The target was an HD domain-containing protein from Actinomycetota, or possibly a single domain of it. Its binding site was a mostly helical surface with a hydrophobic centre and charged edges.

Target sequence: MEEIERQWVHSVLSLGEFDLWNKMMVQDRRHSVLVGRRFVKYRPTASHVEIAGALLHDVGKSASRLGTLARVFATLVGPRTKRLRQYHNHENIGAEMLRSIGSDEITISMVEGSCVSGLKDALDRADDI

Starting minibinder, 77 residues: DEDEDELDEEEVRHKEAIAMAAIRNALIDASPSEVRGLFESMLADVEEENEDNPASQRYLRQLRAIFLRAFDKVVSE

Structure prediction before any mutation:
């Protein structure tokens, strides 16, 4: 990955967010930068927290072990829940990772897919590669 | 039946062992803050889902205690 793109990501993300981004596989980091650049192209007035949402939208993919914990917990709860099925989805795992480090609600909403339609549409287009 | 929602001592130990293994595995790649945060979010969702069911609430209190004990034990290893 080019140093210029890494410096851009560093400038957009918080320290905790940058640590999470660096734990992603190289291919996922490259993809995240491409998505982030396309997102800004479609939304030139995007804020740093919105750009962070684009950069981190796949961060939950690196946390397969947290996904396993969620599945074990769902099994222990048993028939008392249907709501925990959402935690099988990497987008919701990623949102929980960001909550644990205090990310902005807008950033989190983009990662979990609950954001306003304008942000969701821009992110979907940016991710359509 | 209603007795199936309460755990005896052996069941508590078994579930605690399962929770400890899953927590230990998660801590390989995740921080204690991430693990605890995920547990608390999931538990809050289930508590809300079952707010009108006292037997489920009793079970969830037991499960919370089991997970917190398991978490503390693994973190202190």
């Amino acid at each position: 990955m080019e140093e210029i793109e890494r410096q851009w990501v560093h400038s957009v993300l918080s320290l905790g967010e940058f640590d999470l981004w660096n734990k992603m596989m190289v291919q996922d980091r490259r993809h995240s930068v491409l998505v982030g650049r396309r997102f800004v192209k479609y939304r030139p007035t995007a804020s740093h927290v919105e750009i962070a949402g684009a950069l981190l939208h796949d961060v939950g993919k690196s946390a397969s072990r947290l996904g396993t914990l969620a599945r074990v917990f769902a099994t222990l709860v048993g028939p008392r829940t249907k709501r925990l099925r959402q935690y099988h989805n990497h987008e919701n795992i990623g949102a929980e990772m960001l909550r644990s480090i205090g990310s902005d609600e807008i950033t989190i909403s983009m990662v979990e897919g609950s954001c306003v339609s304008g942000l969701k549409d821009a992110l979907d287009r940016a991710d359509d590669i | 039946d209603e007795d199936e929602d309460e755990l005896d001592e052996e069941e508590v130990r078994h579930k605690e062992a399962i929770a400890m293994a899953a927590i230990r595995n998660a801590l390989i790649d995740a921080s204690p803050s991430e693990v605890r945060g995920l547990f608390e979010s999931m538990l809050a969702d289930v508590e809300e889902e079952n707010e009108d069911n006292p037997a489920s609430q009793r079970y969830l209190r037991q499960l919370r205690a089991i997970f917190l004990r398991a978490f503390d034990k693994v973190v202190s290893e």

At the start, three binder helices covered the target's Leu66, Leu69, Phe73, Leu76 and Val77, with polar contacts to its Arg65, Arg83 and Glu96 around them. All structures and binding outcomes described here were computed, and none was measured.

## Variant 1: E34K

Binder Glu34, in helix 2, rested against the target's Met97. With lysine there, the design was predicted to bind more weakly. Lys34 only grazed target Leu66, and the binder's nearby Val35 and Leu38 lost hydrophobic contacts, which suggested that this end of the helix sat less snugly.

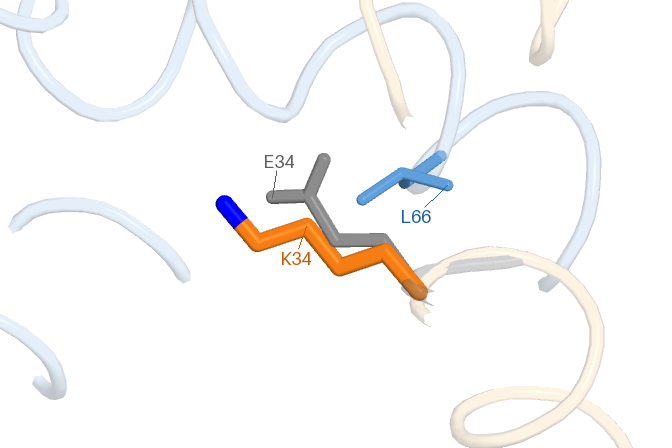
E34K is shown beside target Leu66, with the old side chain overlaid in gray, the new one in orange and the target in blue. Here and below, any dashes link polar atoms that lie close in one sampled model; the text follows the consensus of the predictions, so the two can differ.

## Variant 2: A26F+E34I

Binder Ala26, in helix 1, touched target Leu69, while Glu34 touched target Met97. The predicted effect of replacing both was strongly negative. The binder could no longer be placed reliably on the target. Phenylalanine may have been too bulky for the alanine's space, but neither substitution was tried alone.

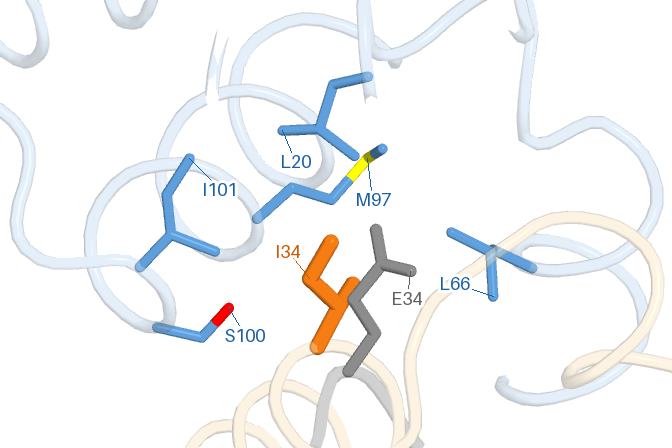
E34I is shown with target Leu20, Leu66, Met97 and Ile101.

## Variant 3: V35W

Tryptophan replaced binder Val35, which lay in helix 2 against target Leu69. The substitution was predicted to be damaging. Trp35 reached no new partner, while binder Leu38 lost touch with target Tyr87 and Ile93. The large ring probably nudged the helix out of place.

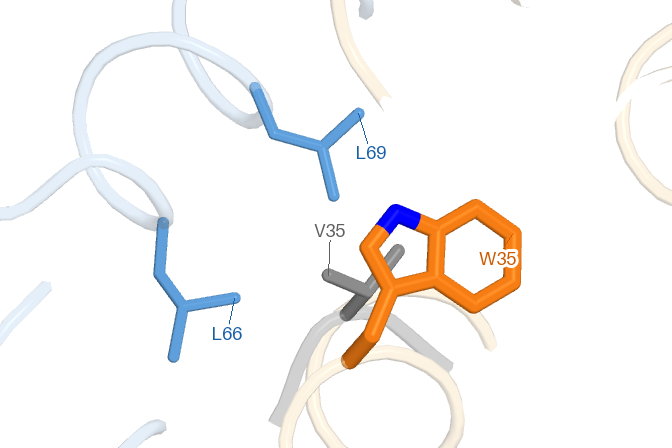
V35W is shown next to target Leu66 and Leu69.

## Variant 4: A30Y

Binder Ala30, in the loop between helices 1 and 2, touched only target Leu66. The tyrosine variant was predicted to bind more tightly and became the parent for the next substitutions. Tyr30 kept that contact and extended to the target's Leu20, Lys23, Ala63 and Met97, while binder Glu34 gained a salt bridge to Lys23. Covering this extra surface apparently outweighed the loss of some packing on target Leu69 and Leu76.

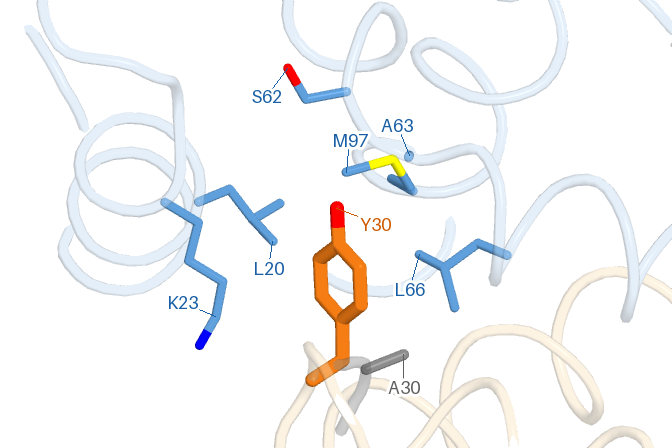
A30Y is shown among target Leu20, Lys23, Ala63, Leu66 and Met97.

## Variant 5: D29F+M42Q

Binder Asp29, in helix 1, formed a salt bridge with target Arg65, and Met42, in helix 2, nestled among target Ala70, Phe73, Leu84 and Glu96. Together the substitutions were predicted to be highly damaging, leaving no dependable model of the complex. Removing a charge pair or putting a polar amide in largely hydrophobic surroundings could each have been responsible.

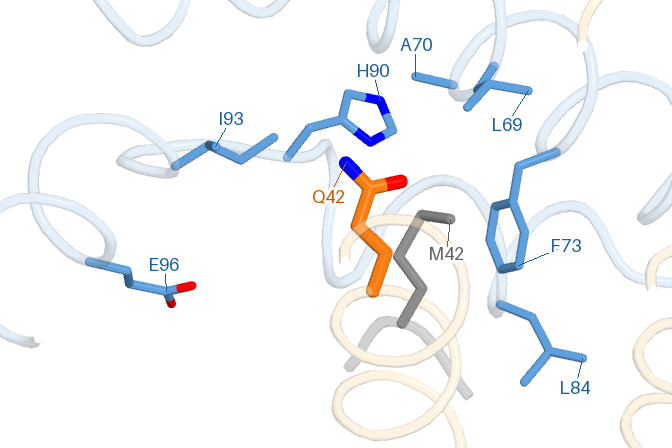
M42Q is shown with target Ala70, Phe73, Leu84 and Glu96.

## Variant 6: E34K

In the Tyr30 parent, binder Glu34 touched target Leu20 and paired with target Lys23. Here the lysine variant was predicted to bind much more weakly. Lys34 found no stable partner, and Tyr30 lost its contacts with target Lys23 and Ala63. Repulsion between the two lysines may have unsettled the adjoining loop.

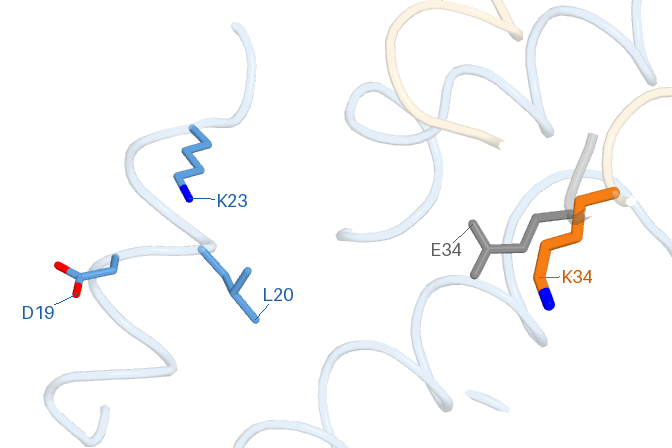
E34K is shown near target Asp19, Leu20 and Lys23.

## Variant 7: G37R

Binder Gly37, in helix 2, made only a glancing contact with target Ser100. Arginine there had a negative predicted effect. It engaged Ser100 no further, and farther along the helix the binder's Asp45, Glu48 and Glu49 lost polar bonds to target Arg83. The added bulk may have shifted the helix.

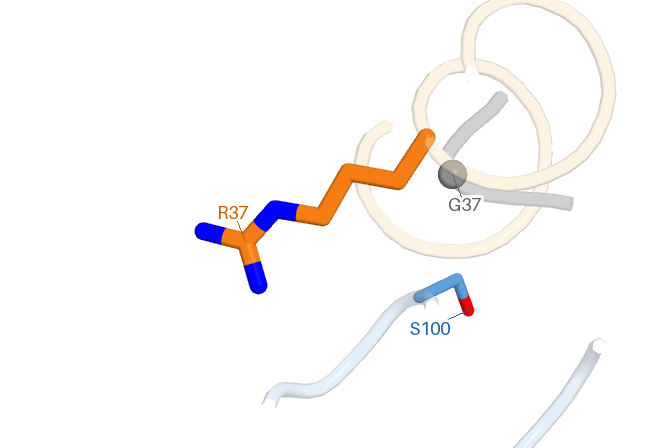
G37R is shown beside target Ser100.

## Variant 8: I23F+E34D

Binder Ile23, in helix 1, scarcely reached target Leu69, while Glu34 contacted target Leu20 and Lys23. The double variant was predicted to bind more weakly than the parent. Phe23 now leaned on Leu69, and Asp34 kept the salt bridge but lost Leu20. The shorter side chain may have given up useful packing, although a cost from Phe23 could not be excluded.

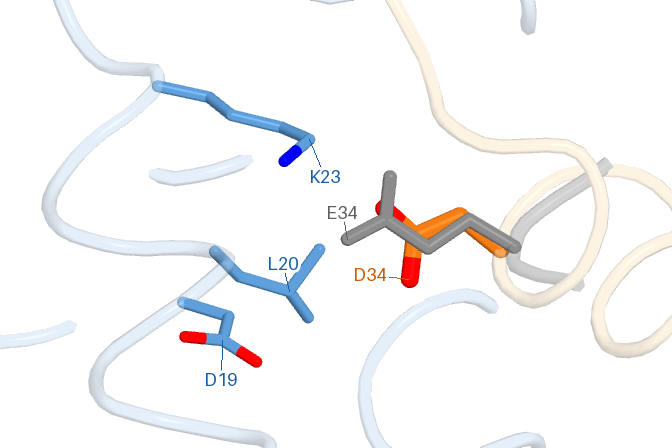
E34D is shown with target Asp19, Leu20 and Lys23.

## Variant 9: S41D+S56M

Binder Ser41, in helix 2, hydrogen-bonded to target Glu96 and touched target Ser100; Ser56, in helix 3, lay against target Arg80. Changing both was predicted to be severely damaging. No trustworthy binding arrangement emerged. Swapping a hydrogen-bond donor for a negative charge beside Glu96 was a plausible cause, though Met56 may have contributed.

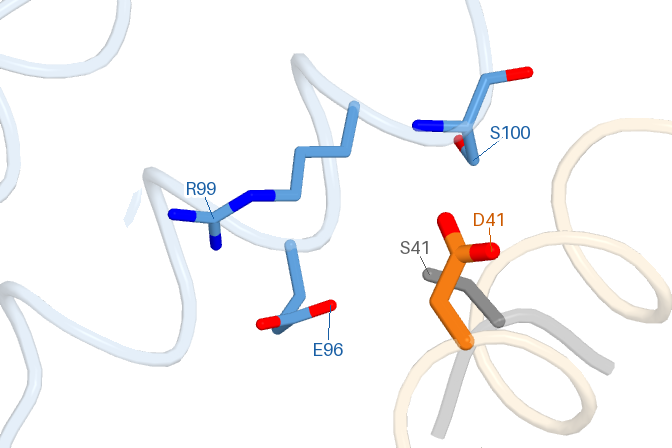
S41D is shown near target Glu96, Arg99 and Ser100.

## Variant 10: N25D+D45R

Binder Asn25, in helix 1, hydrogen-bonded to target Arg65. Binder Asp45, in helix 2, contacted target Arg83 and lay near target Glu96. The predicted effect was positive, and both substitutions were carried forward. Asp25 formed a salt bridge with Arg65, and Arg45 formed one with Glu96, replacing a close approach of two acids. Better charge matching probably outweighed Arg45's nearness to target Arg83 and Arg99, but each substitution's share was unknown.

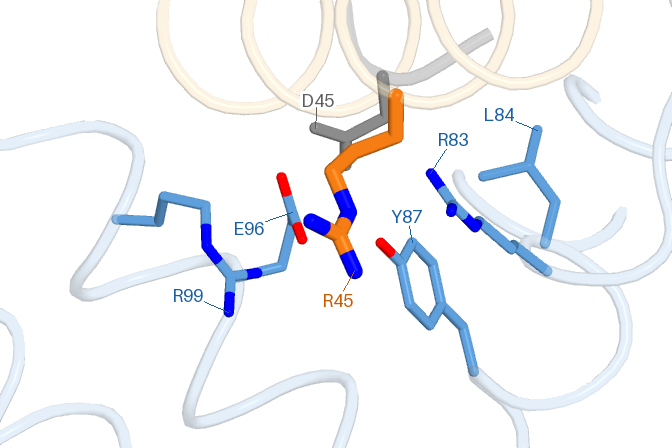
D45R is shown among target Arg83, Glu96 and Arg99.

## Variant 11: F67N

Binder Phe67, in helix 3, covered target Leu69, Phe73 and Leu76. Asparagine in its place was predicted to be damaging. Asn67 retained only Phe73, and binder Phe39 and Leu60 also lost contacts. A small polar side chain seemed a poor match for this greasy patch.

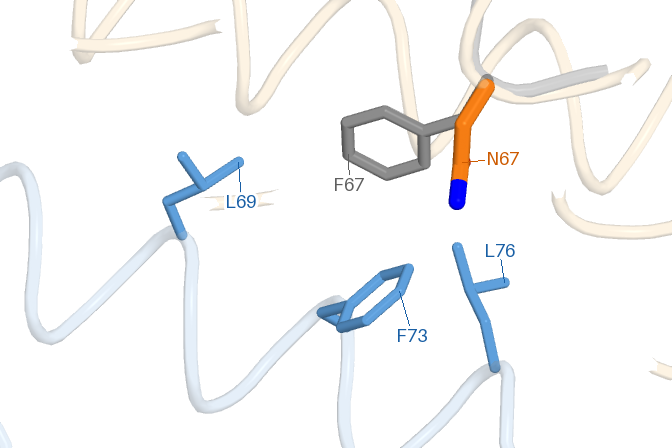
F67N is shown with target Leu69, Phe73 and Leu76.

## Variant 12: L38I+E49R

In helix 2, binder Leu38 touched target Leu66, Ile93 and Glu96, while Glu49 hydrogen-bonded to target Thr81 and the backbone of Lys82 and Arg83. This variant was predicted to bind far more weakly. Ile38 touched Leu66 and Met97 on the target, Arg49 merely brushed its Arg85, and binder Tyr30 lost some packing. Arginine was probably unwelcome beside this basic stretch, and isoleucine's different branching may have added to the cost.

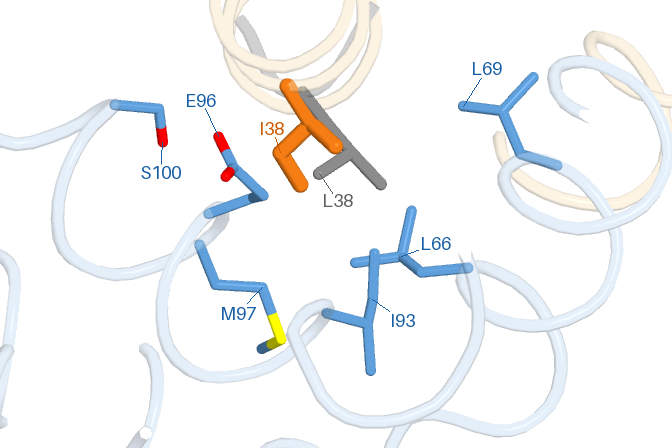
L38I is shown among target Leu66, Ile93, Glu96 and Met97.

## Variant 13: L38F

Binder Leu38, still against target Leu66, Ile93 and Glu96, was next changed to phenylalanine. The substitution was predicted to be advantageous and was kept. Phe38 gave up Ile93 but added the target's Leu69, Ala70 and Met97. The broader ring likely filled the hydrophobic space between the target's helices more completely.

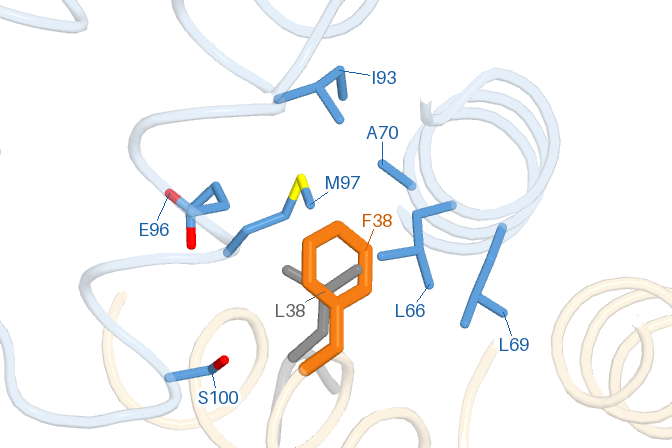
L38F is shown with target Leu66, Leu69, Ala70, Glu96 and Met97.

## Variant 14: E49N

In the new parent, binder Glu49 formed a salt bridge with target Arg83. The predicted effect of asparagine was negative. Shorter and uncharged, Asn49 only skimmed target Lys82, so the lost charge pair was the likely reason.

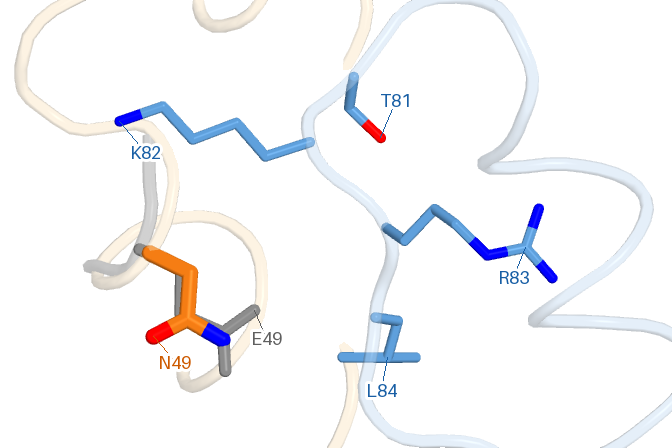
E49N is shown near target Thr81, Lys82 and Arg83.

## Variant 15: G37H

Histidine replaced binder Gly37, which lay just within reach of target Ser100. The design was predicted to bind more weakly. His37 made fuller contact with Ser100 and nothing was lost elsewhere, so the contacts did not explain the result.

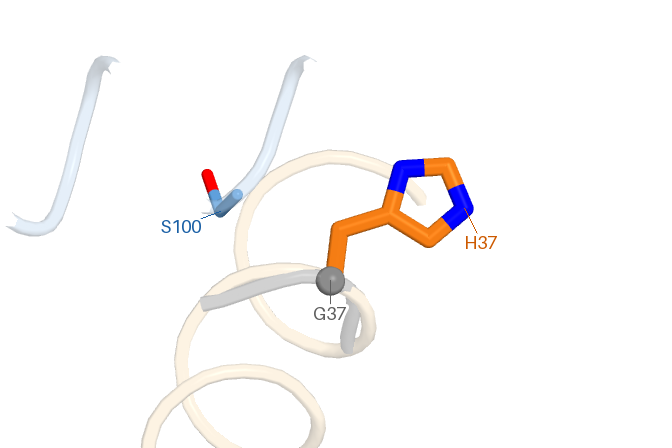
G37H is shown beside target Ser100.

## Variant 16: R45F+V46A

Binder Arg45 paired with target Glu96 and lay along target Arg83 and Arg99; its helix 2 neighbour Val46 touched target Phe73. The two substitutions were predicted to be very damaging. Phe45 contacted target Arg83 and Leu84, and Ala46 touched target Val77 instead of Phe73. Losing the salt bridge and shrinking a hydrophobic side chain may both have mattered.

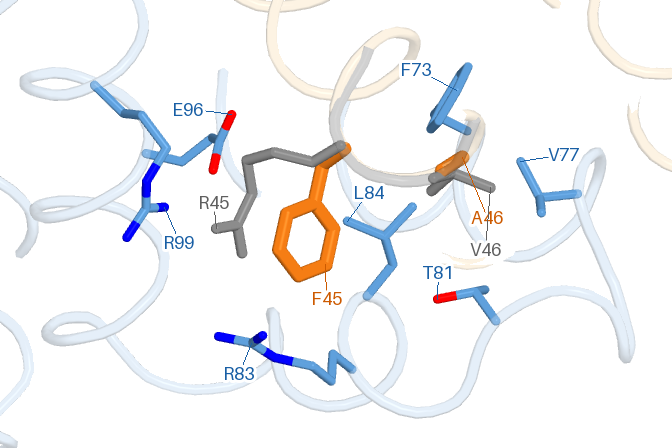
R45F+V46A is shown with target Phe73, Val77, Arg83, Leu84 and Glu96.

## Variant 17: E34F+L43M

Binder Glu34 paired with target Lys23 and sat near target Asp19, while Leu43, also in helix 2, touched target Phe73. The variant was predicted to bind more tightly, and both substitutions were retained. Phe34 settled among target Leu20, Leu66, Met97 and Ile101; Met43 stayed on Phe73, joined by binder Phe39. Hydrophobic packing at position 34 may have been worth more than a salt bridge beside a like charge, although its effect was not separated from that of L43M.

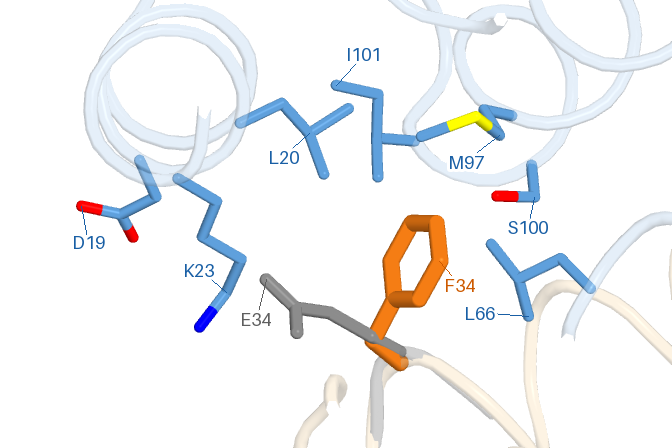
E34F is shown among target Leu20, Leu66, Met97 and Ile101.

## The final design and what the predictions favored

The best design was variant 17, which carried N25D+A30Y+E34F+L38F+L43M+D45R. It was predicted to bind much more tightly than the starting design, and its interface was modelled with confidence.

Final sequence: DEDEDELDEEEVRHKEAIAMAAIRDALIDYSPSFVRGFFESMMARVEEENEDNPASQRYLRQLRAIFLRAFDKVVSE

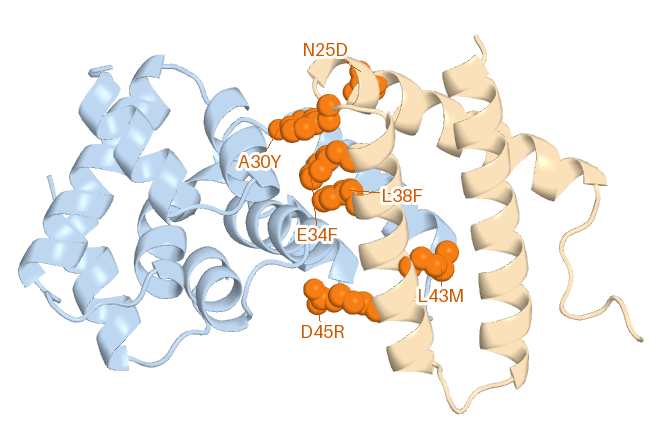
The final complex is shown with the target in pale blue, the binder in pale orange and side chains that differ from the start as orange spheres.

The predictions favored aromatic side chains at binder positions 30 and 38, and probably 34, over the patch around target Leu66 and Met97. Binder Met42, Val46 and Phe67 supplied the hydrophobic cover around target Phe73. At the edges, complementary polar groups were favored: acids at binder positions 25 and 29 for target Arg65, Glu49 for target Arg83, and Ser41 and Arg45 for target Glu96. Several of these preferences rested only on paired substitutions.

The predictions argued against lysine at binder position 34, tryptophan at 35 and large side chains at 37. They also disfavored variants that put smaller or polar residues against target Phe73, or that removed the polar partners of its Arg65, Arg83 and Glu96.